# Sequence changes in a minibinder directed at the edge strand of CheD

The target is a probable chemoreceptor glutamine deamidase, CheD, from the bacterial candidate phyla. Its binding site centres on a strand at the C-terminal end of the sequence shown, against which a 63-residue minibinder lays its own third strand. All structures and changes in binding described here are computational predictions, not experimental observations.

Target sequence: MNNNISINTGEAATSKGSGVLETSGIGSCLVIILFDEKTNVGGMAHAMLPSRKSVANEQNMNKSAKYVDEAIDILVDDINKLGGDINNLKARIIGGAKMFKILSGDNRGIGFNNIEAAKKKLREVGIMIDSEDTGGTVGRIVKLDIKNGLIEVVKRM

Starting binder sequence: SNSDTLPKNVIIIPIIKQLAENLYRVTFIYYNIKKKKILARYILILRKKEFIKVIKKLKKKQQ

Here is the predicted structure of the unmutated complex.
């Protein structure tokens, strides 16, 4: 049985030892990958907005992977429950496409704000970023193979 | 590739393949030479116009 887990926008998943986590359709959203290479515990989240402050009347009081800062908390908590160690975690972030200045009137749109929120939160919790593939176009597919921590990013241009 | 953010012992290996008349695949393999393992594959599926842009950038880095 293949252990492939598709992650929709606003979702997160974690696994230990095996499994392939996959998500696609990344525009201004941000994919956050945390991986502990010593235990092969890791996870992926597909976040949409920098924080809960981005939505005026959020009704759900539970943490949500829709928000970058909360997605990171969810991943860290879940990785810890699977036996991963926050001190071994490395992060990779993918996505956060830039909006055209003319469309927004500002060079920094939702994509930029997602990237900055991730960097701020990761710094606060003490997780180093191994790599970034930020900006770009719609149509990315991102895979994480939990067996070895290998990521694959496909872009169609 | 961005060598300023590249971890130690990691090299980037580009692989180019023409898939069809106007379709190209450029794969950037991030390889750790000390651990002897692939860390990442960044795969661009490019129409000819975008492929030419990528090749120009690769040539500039070699100069």
């Amino acid at each position: 049985m293949n252990n492939n887990i598709s992650i929709n926008t606003g979702e997160a998943a974690t696994s230990k030892g095996s499994g392939v986590l996959e998500t696609s359709g990344i525009g201004s959203c941000l994919v956050i990958i945390l991986f502990d290479e010593k235990t092969n515990v890791g996870g992926m989240a597909h976040a949409m907005l920098p924080s809960r402050k981005s939505v005026a009347n959020e009704q759900n009081m539970n943490k949500s992977a829709k928000y970058v800062d909360e997605a990171i908390d969810i991943l860290v908590d879940d990785i810890n429950k699977l036996g991963g160690d926050i001190n071994n975690l490395k992060a990779r972030i993918i996505g956060g496409a830039k909006m055209f200045k003319i469309l927004s009137g500002d060079n920094r749109g939702i994509g930029f704000n997602n990237i900055e929120a991730a960097k701020k939160k990761l710094r606060e919790v003490g997780i180093m970023i191994d790599s970034e593939d930020t900006g770009g176009t719609v149509g990315r597919i991102v895979k994480l193979d939990i067996k070895n921590g290998l990521i694959e990013v496909v872009k169609r241009m | 590739s961005n060598s300023d953010t590249l971890p130690k012992n990691v090299i980037i290996i580009p692989i180019i393949k023409q898939l069809a008349e106007n379709l190209y695949r450029v794969t950037f393999i991030y390889y750790n030479i000390k651990k002897k393992k692939i860390l990442a594959r960044y795969i661009l599926i490019l129409r000819k116009k975008e492929f030419i842009k990528v090749i120009k950038k690769l040539k500039k880095k070699q100069q």

In the starting complex, binder residues L39, R41, I43, I45 and R47 form a ladder of backbone hydrogen bonds with target I151, V153, K155 and M157. Side chains pack along this ladder, and binder K35 makes a salt bridge from the preceding loop to target E37. Each round changes the parent sequence, meaning the best binder so far, and is judged against it.

## The paired strands and their flanks

Round 1 evaluates A40G with Y42F, which hurts predicted binding. In the parent sequence, A40 rests on target I151 and Y42 lies against target D133 and V153, whereas the variant cannot be placed with confidence. Glycine removes a packing methyl group and tends to destabilise strands, while phenylalanine lacks the tyrosine hydroxyl. Either loss could be responsible.

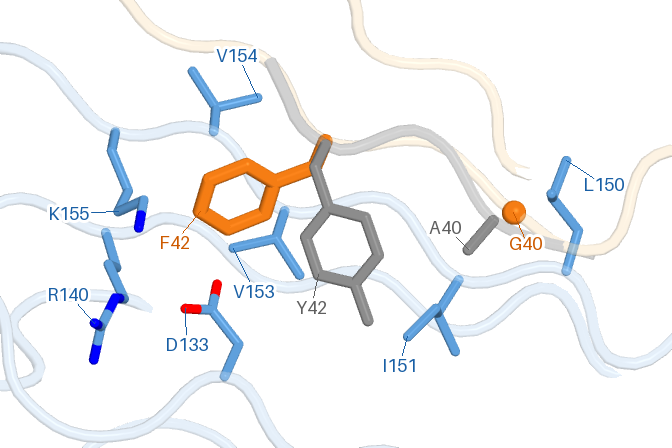
Y42F and A40G laid onto the parent's pose, with old side chains in gray, new ones in orange and target residues, including D133, I151 and V153, in blue. In every panel, a dashed line is a polar contact in that particular model; the discussion ignores those that don't recur across predictions.

If R41A and L44N are engineered into the third strand, as in round 2, the target is expected to find the binder a looser partner. A41 keeps the backbone bonds to target I151 and V153 but gives up the arginine's packing and salt bridge with target E152. N44 still meets target K155, and binder Y42 gains a hydrogen bond to target S131. The lost charge pair plausibly outweighs that gain.

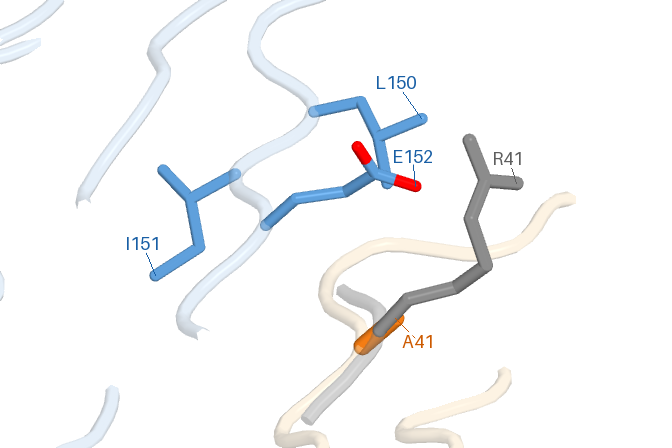
R41A beside target L150, I151 and E152.

When I43D and L46V are introduced in round 3, the modelled complex is weaker. The parent's I43 covers target E152 and V154 at the middle of the ladder, and its L46 leans on target M157. No reliable pose emerges for the variant. Aspartate is a poor strand former and would bring a negative charge close to target E152, although the shorter valine may also contribute.

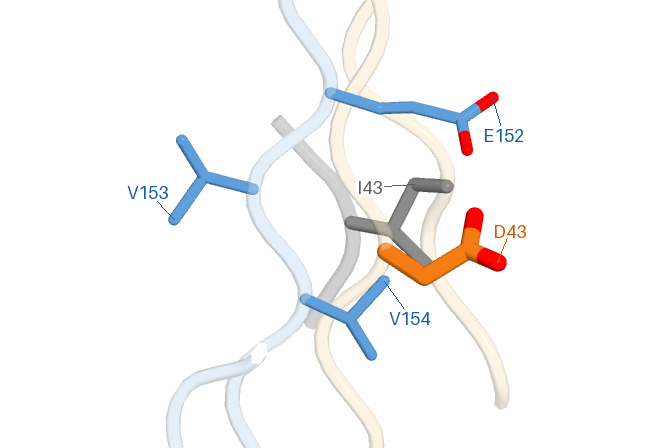
I43D laid onto the parent's pose, with target E152, V153 and V154.

Round 4 tests A40Y with I45Q, and computed binding suffers. Y40 extends the alanine's contact with target I151 to V153, and Q45 preserves both the backbone bonds and the packing against target R156. Binder Y42 now reaches target K155, but binder K37 loses its hydrogen bond to the backbone of target N148. A ring can therefore fit at position 40, but the added contact brings no net benefit in this pairing.

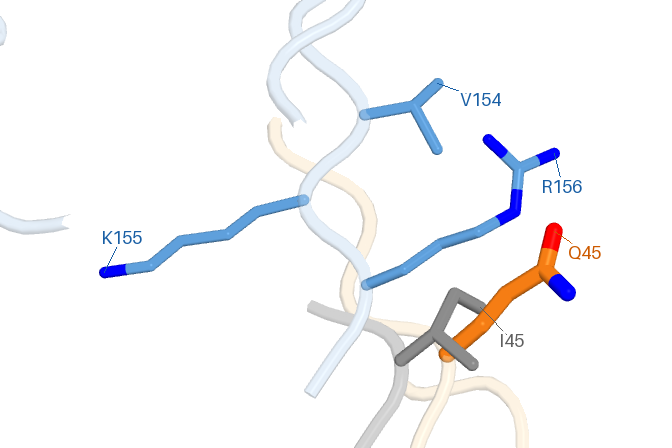
I45Q alongside target V154, K155 and R156.

With K37I and E50D in round 5, the binder is predicted to be a looser partner. At the start of the strand, isoleucine cannot replace the lysine's hydrogen bond to target N148 and makes no lasting contact. In the binder's helix, D50 only grazes target M157, against which the longer glutamate packs. Both flanks lose contact, and either may account for the decline.

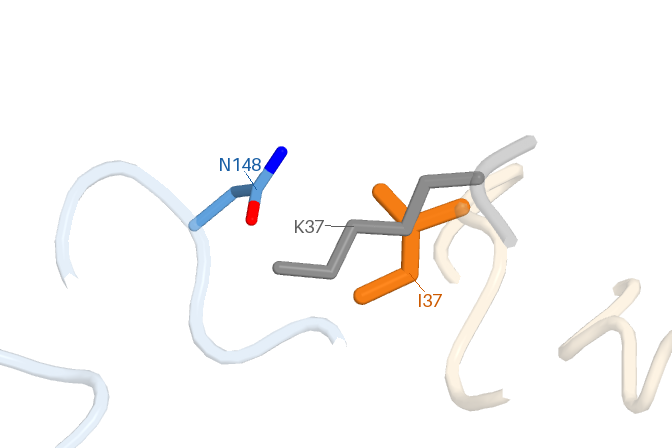
K37I near target N148.

When K35L and L44I are made in round 6, the predicted complex is weaker. The parent uses K35 to pair with target E37 and L44 to pack against target K155, while the variant's placement is uncertain. Leucine cannot form the salt bridge, which is a likely cost, though the effect of altered branching at position 44 cannot be separated from it.

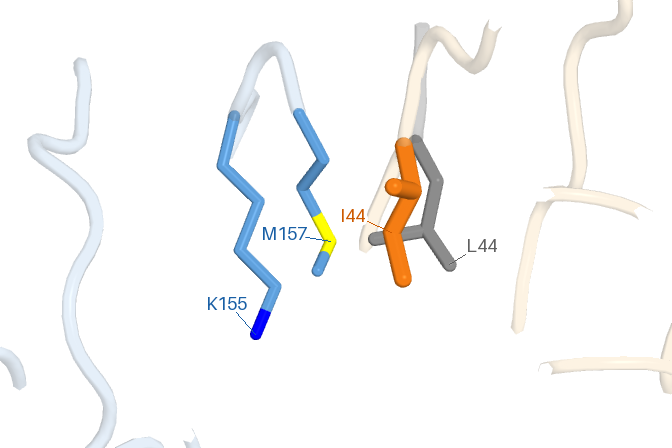
L44I with target K155 and M157.

Round 7 evaluates I45W with L46I, which lowers predicted binding. In the parent sequence, I45 lies along target R156 while its backbone bonds to target K155 and M157, and binder L46 also touches M157. The variant has no dependable pose. A bulky indole beside a newly β-branched residue may fit this end of the strand poorly.

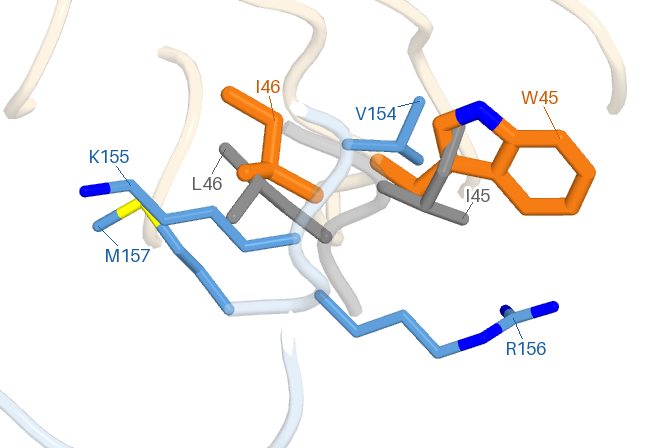
I45W and L46I beside target V154, K155, R156 and M157.

If L46F and R47Q are built in, as in round 8, the target is expected to hold the binder more loosely. Both original residues engage target M157, L46 through its side chain and R47 through its backbone. Glutamine could in principle keep that backbone bond, but the variant is not confidently positioned, so the contacts leave the cause open.

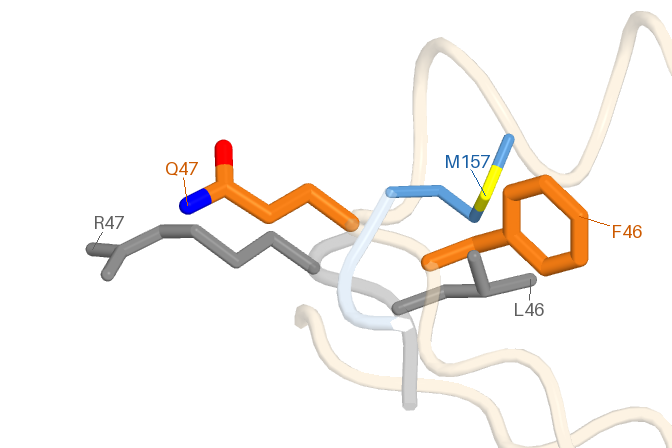
L46F and R47Q around target M157.

When A40F and L44Y are introduced in round 9, the computed complex is weaker. Aromatic rings replace the smaller groups that rest on target I151 and K155, and no well-defined arrangement results. Since tyrosine is accommodated at position 40 in round 4, bulk there is an incomplete explanation. Enlarging both residues on the same face of the strand may crowd it.

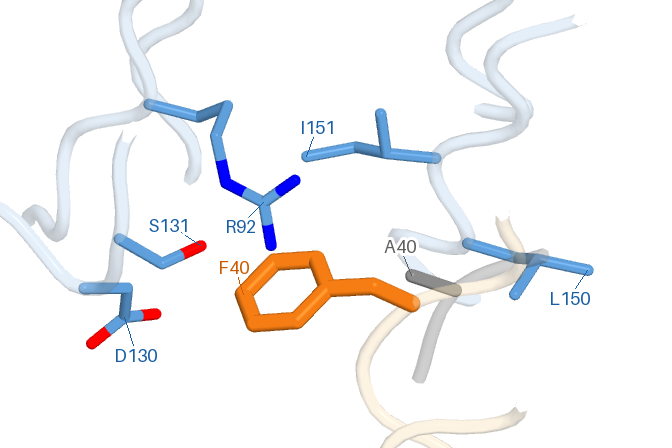
A40F among target R92, D130, S131, L150 and I151.

## The N-terminal loop and the middle of the strand

Round 10 evaluates N2F with Y42E, which helps predicted binding. N2, in the binder's N-terminal loop, has no stable contact, whereas F2 packs against target I94, S131, E132, D133 and V153. E42 gives up the tyrosine's packing on target D133 and V153 and forms a salt bridge with target K155, despite lying near the like charge of D133. In addition, the backbone of binder S1 hydrogen bonds to target D133, binder T5 meets target E132, and binder L44 reaches target M157.

The phenylalanine appears to take over the surface that the tyrosine vacates, drawing the loop into the interface. Neither change is tested alone, and both enter the parent sequence.

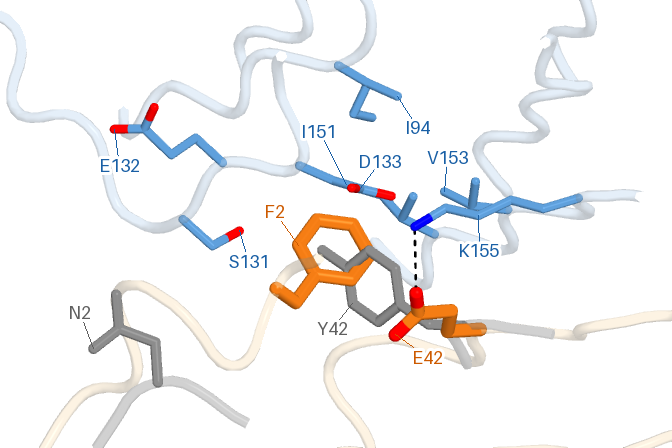
Y42E and N2F with target I94, S131, E132, D133, V153 and K155.

With F2D and E42Y in round 11, the binder becomes a looser partner in the prediction. Y42 returns to target D133 and V153 at the expense of the salt bridge, and D2 makes no persistent contact. The contacts just gained by binder S1, T5 and L44 also disappear. Aspartate seems ill suited to anchoring the loop on a patch that includes the acidic target residues E132 and D133.

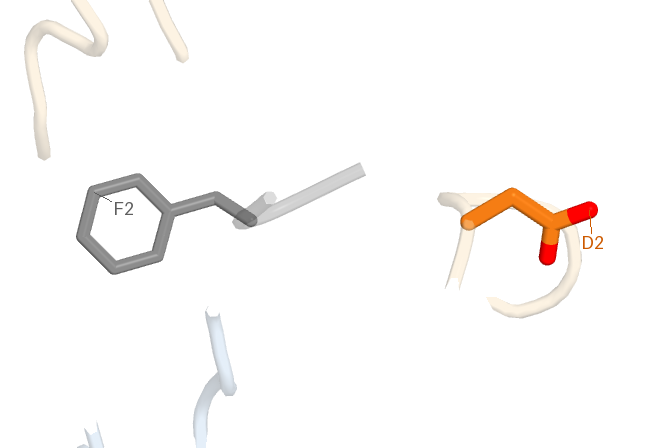
F2D with the parent binder laid onto the new pose, where no target residue is close enough to be drawn.

When F2D is combined with A40D in round 12, the modelled complex is far weaker. The pair removes the loop's aromatic anchor and puts a charge where alanine meets target I151, leaving no trustworthy pose. Burying carboxylates against nonpolar side chains is costly, which may explain the size of the decline.

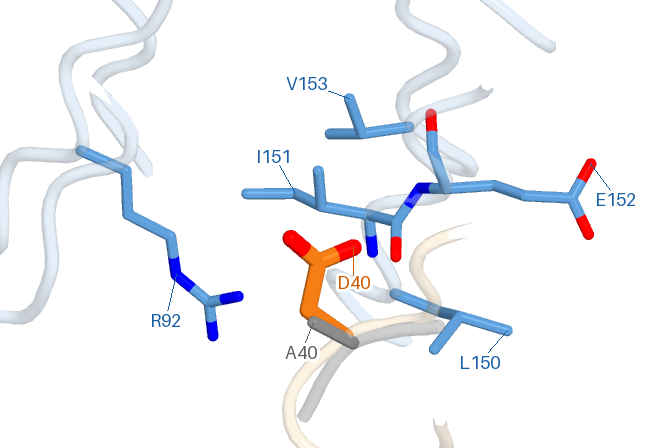
A40D laid onto the parent's pose, near target R92, I151 and V153.

Round 13 tests F2I with I43A, which greatly harms predicted binding. Isoleucine lacks the flat ring that covers the patch around target D133 and V153, and alanine is probably too short to span target E152 and V154. The variant cannot be reliably placed. Both replacements are nonpolar, suggesting that size and shape matter at one or both positions.

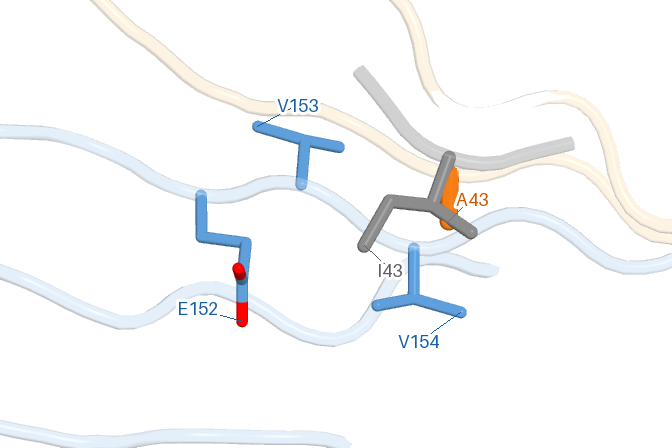
I43A laid onto the parent's pose, opposite target E152, V153 and V154.

If T5F and E42T are engineered in, as in round 14, the expected result is a looser partner. T5 packs against target E132, but F5 merely brushes target residues I129 to E132. T42 loses the salt bridge and only skims target D133, V153 and K155. The loop also seems less well seated, since binder S1 loses its hydrogen bond and binder F2 no longer reaches target I94 or V153.

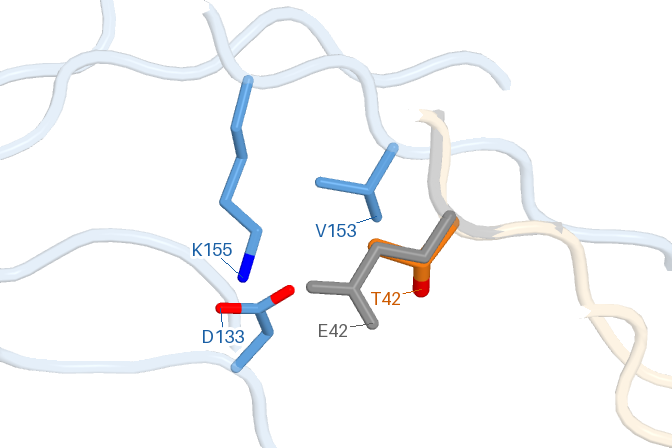
E42T with target D133, V153 and K155.

When L6N and A40D are introduced in round 15, the predicted complex is much weaker. L6 is a loop residue without steady target contact, A40 sits on target I151, and the variant has no convincing pose. Both rounds containing A40D show large losses, which points to the charge beside I151, although each includes another change.

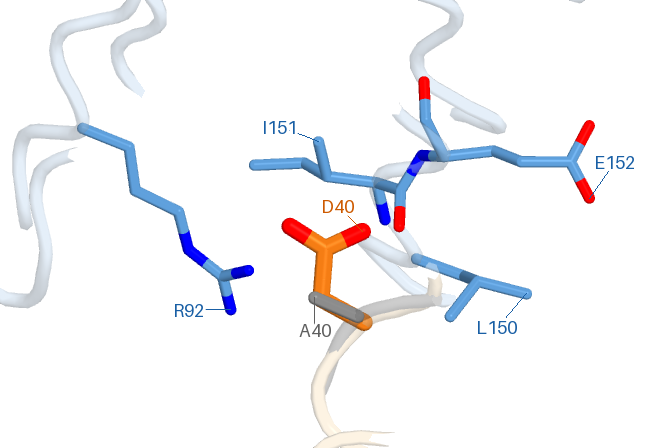
A40D laid onto the parent's pose, with target R92, L150, I151 and E152.

## The rim of the interface and the scaffold

Round 16 evaluates T5N with I38V, which improves computed binding. V38 packs against target L150 as the isoleucine does, N5 gives up the threonine's contact with target E132, and binder F2 no longer touches target I94. These contacts do not explain the gain. Both changes are carried into the parent sequence.

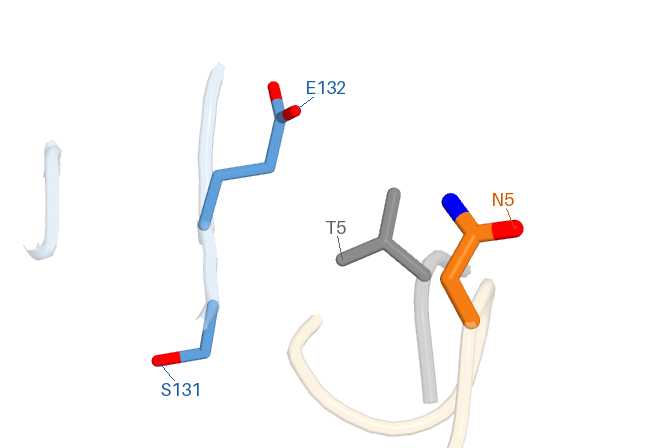
T5N near target S131 and E132.

If I12Q and K61Q are added, as in round 17, the target is predicted to find the binder a tighter partner. Position 12 lies in the binder's first strand and position 61 in its helix, and neither has a sustained target contact before or after. An effect on the binder's own fold or charge is possible, but the interface offers no explanation. Both changes are kept.

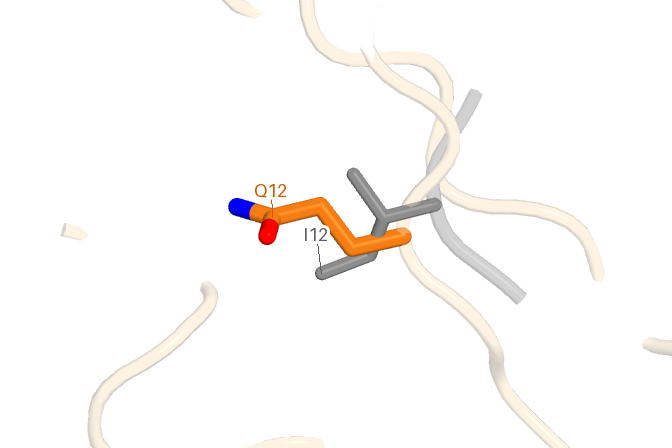
I12Q, with no target residue close enough to be drawn.

## The interface as a whole

The best design carries N2F, T5N, I12Q, I38V, Y42E and K61Q. Its predicted binding is far better than that of the starting binder, and its interface is modelled with confidence.

Best binder sequence: SFSDNLPKNVIQIPIIKQLAENLYRVTFIYYNIKKKKVLAREILILRKKEFIKVIKKLKKQQQ

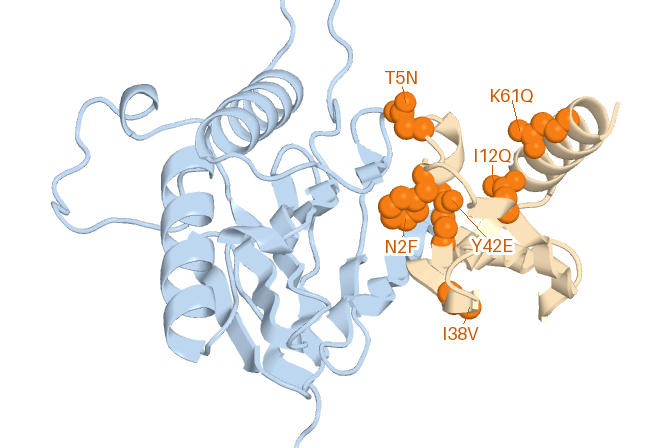
The whole final complex, with the target in pale blue, the binder in pale orange and the side chains that differ from the start as orange spheres.

The predictions favor a binder that pairs its backbone with target I151 to M157 through positions 39, 41, 43, 45 and 47, and that lines this strand largely with aliphatic side chains. In the best design, binder V38 rests on target L150, A40 on I151, I43 on E152 and V154, I45 on R156, and L44 and L46 around M157. Complementary charges accompany this packing, with binder K35, R41 and E42 facing target E37, E152 and K155 respectively. On the flanks, binder K37 reaches the backbone of target N148 and binder E50 reaches target M157. Beyond the strand, the favored arrangement combines E42 with a phenylalanine at binder position 2, which covers target S131 to D133, I151 and V153.

Because every change is tested in a pair, the cautions are inferences. The predictions argue most strongly against aspartate at binder position 40 and against reducing F2 and I43 together. They also disfavor variants that remove a salt bridge or place aromatic rings at binder positions 44 to 46.